# Design review: a minibinder against homoserine O-acetyltransferase

The binder covers a surface where an exposed β-strand lies beside a hydrophobic helix face, with polar and charged loops around the rim. This surface belongs to a homoserine O-acetyltransferase from the Terrabacteria group, and the sequence may represent a single domain.

Target sequence: MYYHYGVPKYLLEKKLFGVFPHKSIDRFHPMMRGLDDVFYVPHSRHTEIRMEDIAKVKDLQILSYSEMAGVHLISDMDCRNFFLTGHSEYDQDTLAKEYFRDADKGLDIDLPYGYFPNDDVNMLPIVKWRSAANLFFTNWLNYFVYQRTPYDLTNSLQ

Starting binder, 65 residues: QTVAELFREIVEQIARDKSEDGLVFDEELAELFRRNFARMRAEGKAGEIPALIARLRRVMFSPPQ

The two are predicted to dock like this:
């Protein structure tokens, strides 16, 4: 939680809304294992955190980011806590439902970036984020949960 | 009632509690998984862990009901 580290949140001028390309900072970090050079993450948020504010916190590291969507994966230096901005858990139609809900209310909402093929709302969205989402969950479970599980409670290292 | 049902509920709770800010994999959640993995090993069910992880991924990335 960013409150515990003193990292502020800022209101965006407009909603960050769509599916954005992301990159690893260190592709060999266990959390980033198996990801393509560019991977995709859905975002739907009115706030951001900023890389310069995170960089001031000695106990935090940034593992991935997006030129368009900002910081993505943040970890403490001990890799005990991970925060992932965005919504890698979203379904194929989640952003569409949000778009039509707001558009039907007459709200000022943009088409989600990189989501509807050719920006055509009549086209089925292509899920480009599922493999990356699976990798984040599986890498965390494998390297930072399971591999850190002692065989018994008295054995902390093998 | 099963370990798999418990894990599914936890992952769904994380997804529902993830507001605009993001998804958190914290140490408390990690310890909950570790305790359940250790229990499965003690019961001779370590071989079921890969299938359990696959089911959890489906819960994480399946459409809501």
């Amino acid at each position: 939680m960013y409150y515990h580290y003193g990292v502020p949140k800022y209101l965006l001028e407009k909603k960050l809304f769509g599916v954005f390309p992301h990159k690893s900072i260190d592709r060999f970090h266990p959390m980033m294992r198996g990801l393509d050079d560019v991977f995709y993450v859905p975002h739907s948020r009115h706030t951001e955190i900023r890389m310069e504010d995170i960089a001031k916190v000695k106990d935090l590291q940034i593992l991935s980011y997006s030129e368009m969507a900002g910081v993505h994966l943040i970890s403490d230096m001990d890799c005990r806590n991970f925060f992932l901005t965005g919504h890698s858990e979203y379904d194929q139609d989640t952003l569409a439902k949000e778009y039509f809900r707001d558009a039907d209310k007459g709200l000022d909402i943009d088409l989600p970036y990189g989501y509807f093929p050719n920006d055509d709302v009549n086209m089925l969205p292509i899920v480009k984020w599922r493999s990356a989402a699976n990798l984040f969950f599986t890498n965390w479970l494998n390297y930072f949960v399971y591999q850190r599980t002692p065989y018994d409670l008295t054995n902390s290292l093998q | 009632q099963t370990v798999a049902e418990l894990f599914r509920e936890i992952v769904e709770q994380i997804a529902r509690d993830k507001s605009e800010d993001g998804l958190v994999f914290d140490e408390e959640l990690a310890e909950l998984f570790r305790r359940n993995f250790a229990r499965m090993r003690a019961e001779g069910k370590a071989g079921e862990i890969p299938a359990l992880i696959a089911r959890l991924r489906r819960v994480m990335f399946s459409p809501p009901q």

All structures here are modelled, and every gain, loss or tie is a computed estimate rather than a measurement.

The starting binder has three helices and a short strand. Its L23, F25 and E27 pair through backbone hydrogen bonds with target L84, F82 and R80, respectively. Binder F25, L29, F33 and F37 cover the hydrophobic patch around target F137, W140, L141 and V145. At the rim, binder D21 and E27 form salt bridges with target K9 and R80.

Each candidate is made from the working design, the best so far, and is compared with it. Swaps always refer to binder positions.

## 1. A30F and F37W

With A30F and F37W together in the second helix, the candidate ranks far lower. Binder A30 only grazes target W140 and V145, while F37 rests against target L141, V145 and Y146. The candidate cannot be placed reliably on the target, so its contacts are unknown. Enlarging both side chains may crowd the facing helices, but neither swap can be blamed alone here.

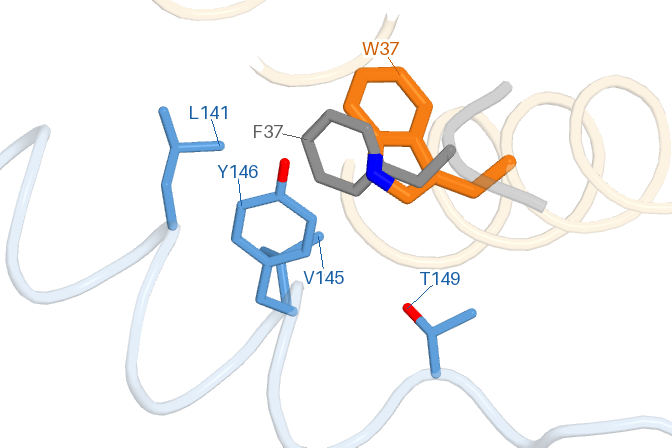
The F37W swap, with the old side chain in gray, the new one in orange, and target L141, V145, Y146 and T149 in blue. Here and below, any dashes link polar atoms that lie close in one sampled model; only those that persist from model to model count as bonds in the text.

## 2. L23E

L23E, in the binder strand, leaves the ranking about level. The backbone hydrogen bond to target L84 survives. The glutamate adds hydrogen bonding to the backbone of target S88 and E89, but also sits near the negative charge of E89, and these effects may cancel. Elsewhere, binder F37 and R41 lose contact with target V145 and P150, respectively. The starting binder remains the working design.

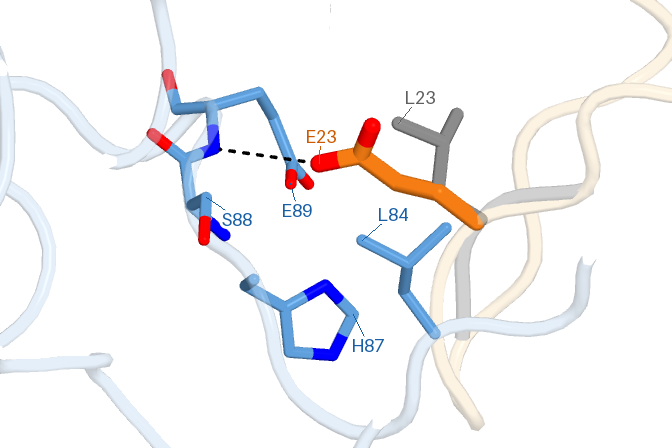
L23E beside target L84, H87, S88 and E89.

## 3. L52M

The candidate carrying L52M, in the third helix, ranks higher. Neither leucine nor methionine makes a persistent target contact here. Binder F37 loses its packing with target V145, binder L56 leaves target F137, and binder R41 loses its hydrogen bond to target P150. These contacts do not explain the gain, although flexible methionine might fit better within the binder's own fold. L52M is carried forward.

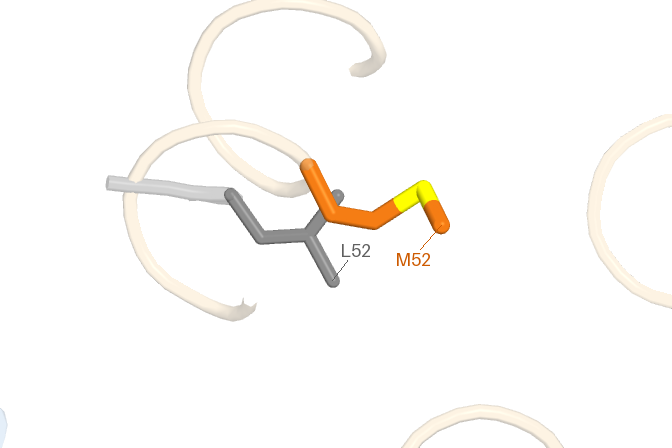
L52M, with no target residue near enough to be drawn.

## 4. G22V

G22V, in the binder strand, ranks far lower. Glycine lies lightly against target L84 through H87, whereas valine just brushes target I49 and L84. The preceding binder loop loses its backbone hydrogen bonds from E20 to target H87 and from D21 to target G86, and binder F25 parts from target F136. A branched side chain probably prevents the close approach or backbone shape that glycine allows.

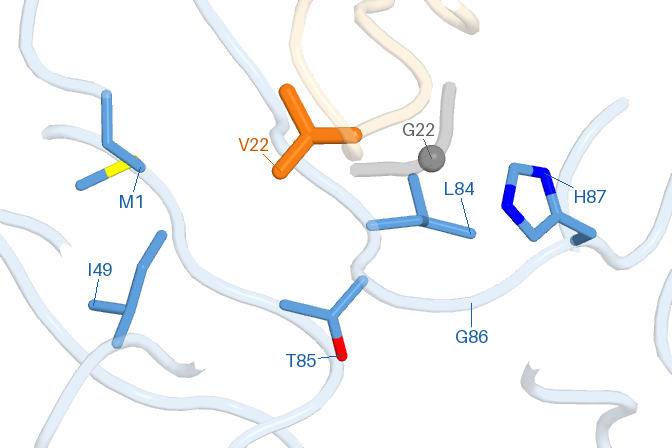
G22V among target M1, I49, L84, T85, G86 and H87.

## 5. F25D and D26T

Combining F25D in the strand with D26T in the next loop gives a candidate that ranks far lower. Binder F25 pairs with the backbone of target F82 and nestles among target L84, F136, F137 and W140, while aspartate contacts only target F83. The original D26 skims target R80, N81 and W140. Its threonine replacement takes over the F82 pairing and packs against F82 and W140.

The binder shifts, losing backbone bonds to target L84, G86 and H87. Trading an aromatic anchor for a charge in a hydrophobic pocket is a likely cause, though the swaps are not separated.

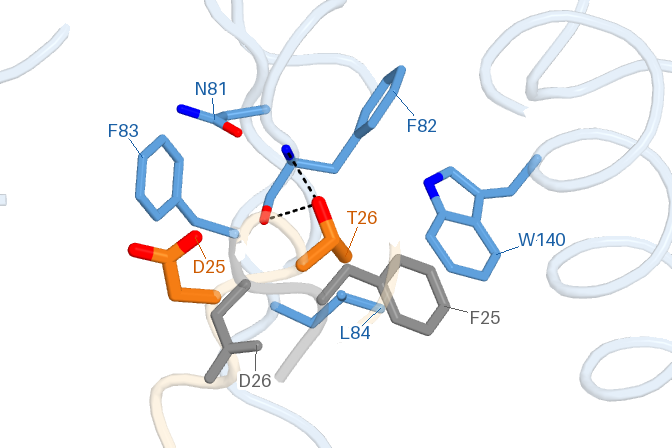
F25D and D26T with target N81, F82, F83, L84 and W140, the old binder superposed on the new pose.

## 6. K18R

The loop swap K18R ranks lower. Lysine makes only marginal contact with target E89, and arginine packs against it. Both are positively charged, so the closer contact with a glutamate looks favorable and leaves the drop unexplained.

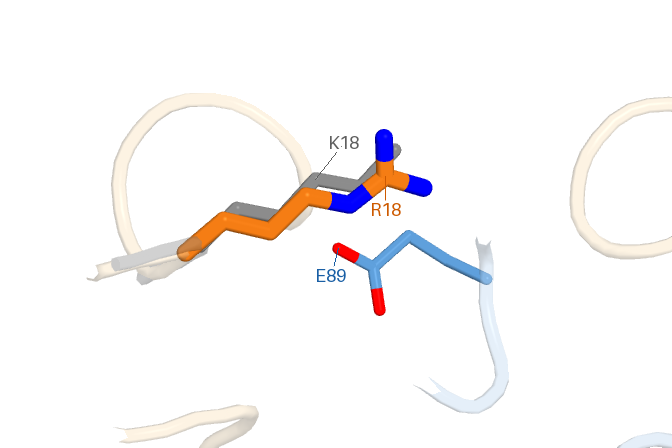
K18R next to target E89.

## 7. G22T and F25E

Changing the strand through G22T and F25E produces a candidate that ranks far lower. In the working design, G22 lies along target L84 through H87, and F25 occupies the pocket beside target F137 and W140. No dependable bound arrangement emerges after the swaps. Threonine branches like valine, and glutamate brings charge to a nonpolar site, so either or both could be responsible.

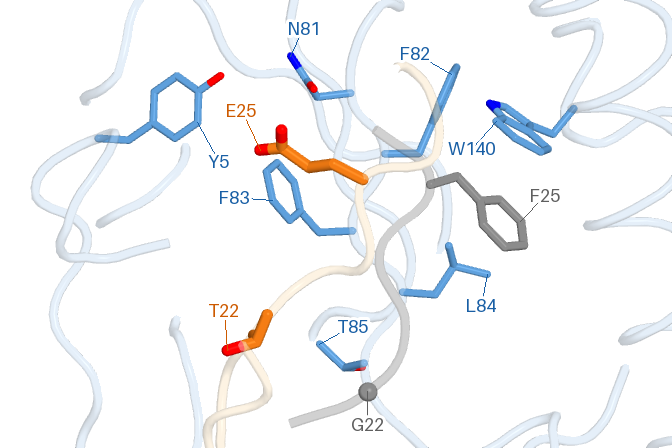
G22T and F25E overlaid on the earlier design's pose, with target Y5, N81, F82, F83, L84, T85 and W140.

## 8. E20D

Shortening a loop side chain with E20D makes the candidate rank lower. Both residues form a backbone hydrogen bond to target H87. Farther away, binder F25 loses contact with target F136, while binder R41 gains packing and hydrogen bonding with target Y146. Since the charge is unchanged, aspartate may be altering the loop's shape and the seating of the adjoining strand.

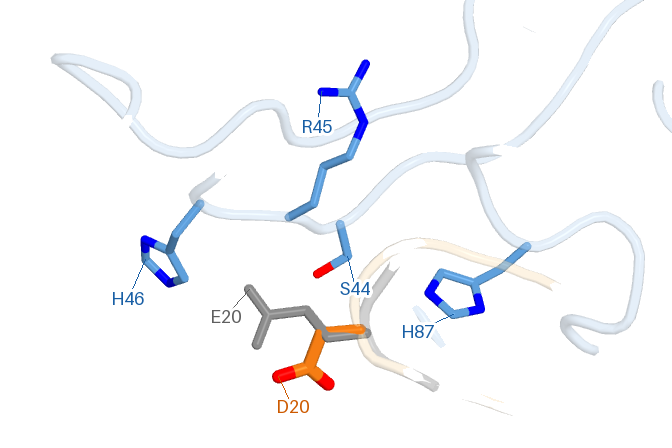
E20D near target S44, R45, H46 and H87.

## 9. G22Y

With G22Y in the strand, the candidate ranks lower. Tyrosine turns glycine's glancing contacts into packing against target M1, I49, L84 and T85. However, binder E20 and D21 again lose their backbone bonds to target H87 and G86. The added packing may explain why the drop is smaller than with valine, but it does not appear to make up for the lost bonds.

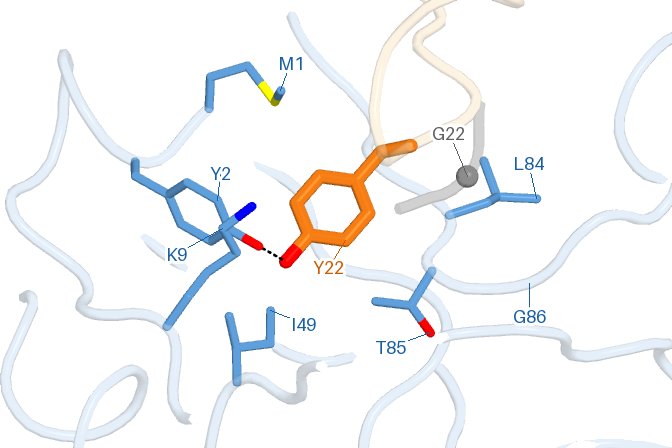
G22Y with target M1, Y2, K9, I49, L84, T85 and G86.

## 10. L29A

L29A trims a side chain in the second helix and ranks lower. Alanine still touches target W140, as leucine does, but offers less nonpolar surface to the indole ring. Binder F33 also loses contact with target F137. Thinner coverage of this aromatic patch plausibly outweighs the gains elsewhere, which include binder I14 reaching W140 and binder K18 forming a salt bridge with target E89.

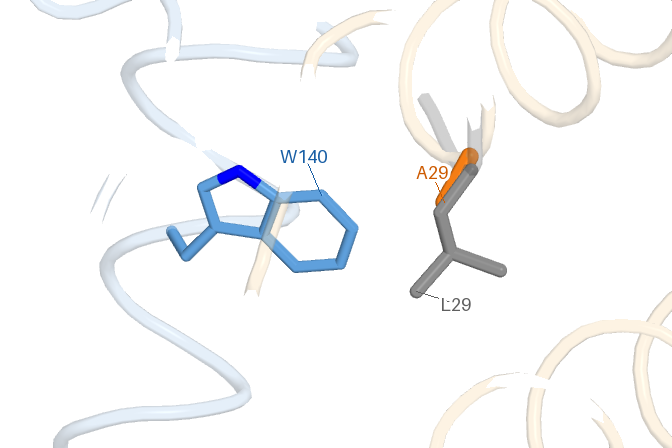
L29A facing target W140.

## 11. P64D

Near the binder's C-terminus, P64D ranks lower. Proline rests against target E89 in the working design, whereas aspartate finds no lasting partner. Binder F37 also loses its packing with target L141. A more flexible, negatively charged tail may be poorly suited to the acidic loop containing target E89 and D91.

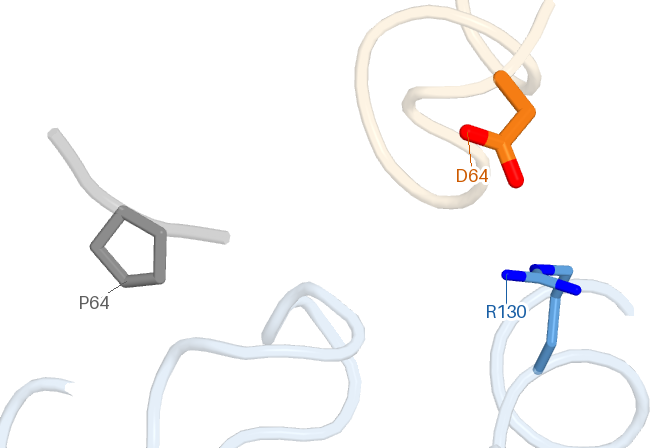
P64D with target R130, the old binder superposed on the new pose.

## 12. A30Y

The candidate with A30Y in the second helix ranks far lower. Alanine scarcely reaches target W140 and V145, while tyrosine packs against target V145 and R148. Binder R34, a helical turn away, loses its packing with V145 and its hydrogen bonds to the backbone of target F144 and V145. The ring appears to displace the arginine from the end of the target helix, a cost that new packing by binder I49 and L56 does not offset.

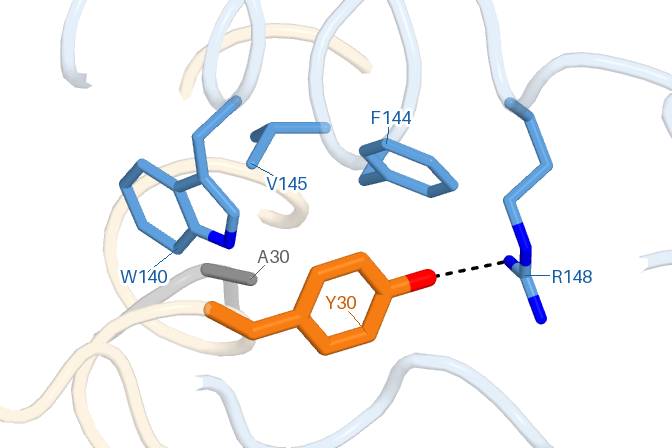
A30Y beside target W140, F144, V145 and R148.

## 13. L29F

L29F places an aromatic ring in the second helix and ranks lower. Phenylalanine keeps leucine's contact with target W140, but binder F25 and F37 lose their packing with target F136 and L141, respectively. Taken with L29A, this suggests that leucine is large enough to cover W140 without disturbing the surrounding fit.

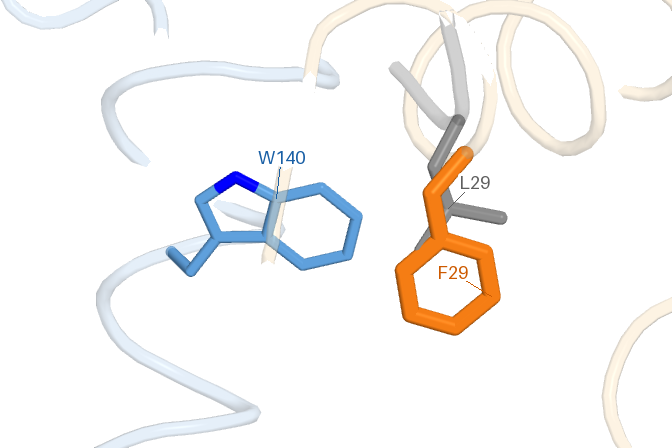
L29F alongside target W140.

## 14. E20Q

When E20Q removes a charge from the loop, the candidate ranks lower. Glutamate's backbone bond to target H87 disappears, and glutamine holds no consistent target contact. Binder D21 also loses its backbone pairing with target G86. Contacts rearrange along the third helix and tail, with binder L56 gaining target F137 and binder P63 leaving target D91. Poorer seating of the loop is a plausible cause, though E20D shows that keeping the charge and the H87 bond is not sufficient.

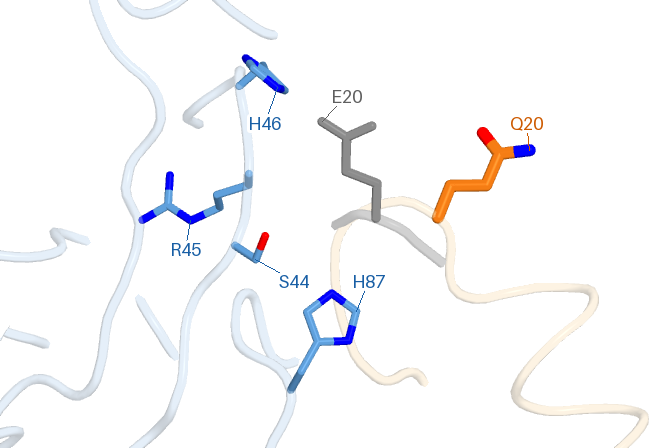
E20Q near target S44, R45, H46 and H87.

## 15. E20P and L23M

Pairing E20P in the loop with L23M in the strand gives a candidate that ranks higher. Position 20 keeps its backbone bond to target H87, and position 23 keeps its pairing with target L84, so the contacts offer no direct explanation. Proline may hold the loop in a suitable shape, and methionine may sit more comfortably along the strand, but their contributions cannot be separated. Both enter the working design alongside L52M.

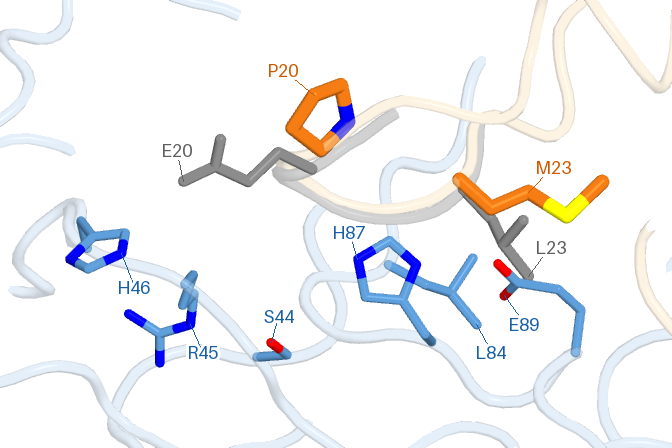
E20P and L23M with target S44, R45, H46, L84, H87 and E89.

## 16. M23F

M23F, at the same strand position, ranks higher. Like methionine, phenylalanine pairs through its backbone with target L84 and shows no steady side-chain contact. Aromatic residues are often well suited to β-strands, so the benefit may lie in supporting the paired conformation, although the contacts do not establish this. F23 is carried forward.

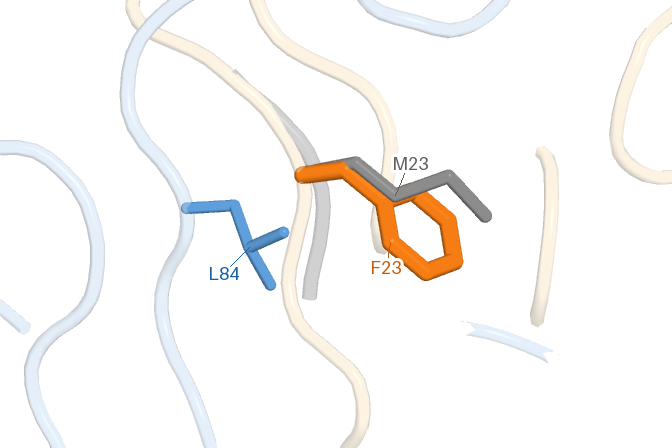
M23F next to target L84.

## 17. G22E

Introducing G22E into the strand makes the candidate rank far lower. Glutamate exchanges glycine's light contact along target L84 through H87 for packing against target M1 and a hydrogen bond to its backbone. The binder moves, and its D21, F25 and A30 lose their respective contacts with target G86, F136 and W140, although binder F23 gains packing with target L84. As with valine and tyrosine, a side chain here seems incompatible with the neighboring backbone bond to G86.

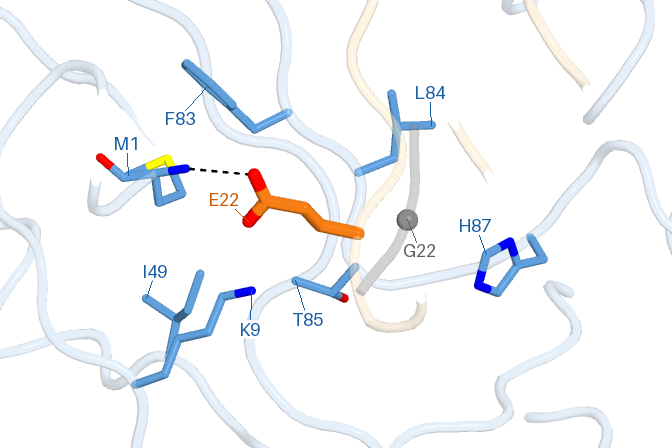
G22E among target M1, K9, I49, F83, L84, T85 and H87.

## The resulting design

Candidate 16 is the best overall. It carries E20P, L23F and L52M relative to the starting binder, ranks far higher than that binder, and has a confidently predicted interface.

Final sequence: QTVAELFREIVEQIARDKSPDGFVFDEELAELFRRNFARMRAEGKAGEIPAMIARLRRVMFSPPQ

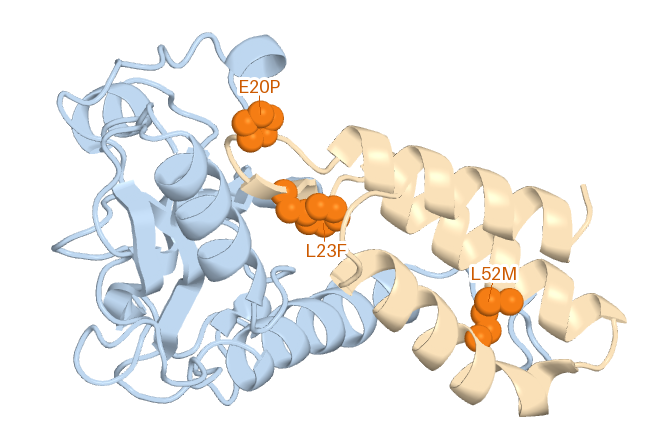
The whole final complex, with the target in pale blue, the binder in pale orange, and side chains that differ from the start as orange spheres.

## What this target wants from a binder

The predictions favor a binder backbone that follows the target's exposed strand and flanking loops closely. Binder P20, D21, F23, F25 and E27 make backbone hydrogen bonds with target H87, G86, L84, F82 and R80, respectively. Acidic side chains at binder positions 21 and 27 add salt bridges to target K9 and R80, though neither position is varied here. Glycine is preferred at position 22 over every replacement tried. Phenylalanine outranks methionine at 23, while proline at 20 is supported only as part of a double swap.

Against the target helix, the models favor hydrophobic side chains of well-matched size. Binder F25 bridges the strand and helix, reaching target F82, L84, F136, F137 and W140. Leucine at 29 and alanine at 30 cover W140, and the small alanine appears to leave room for binder R34 to hydrogen-bond to the helix end. Binder F33, F37, I53, M60 and F61 extend the nonpolar cover, though their individual contributions are untested. Away from direct contact, methionine is preferred to leucine at 52.

The predictions argue against a side chain at binder position 22, a large ring at 30, alanine or phenylalanine at 29, aspartate or glutamine at 20, arginine at 18 and aspartate at 64. An acid at 25 also looks unfavorable, with the caveat that it appears only in double swaps. On this surface, designs that gain packing at the expense of hydrogen bonds to the target backbone tend to rank lower.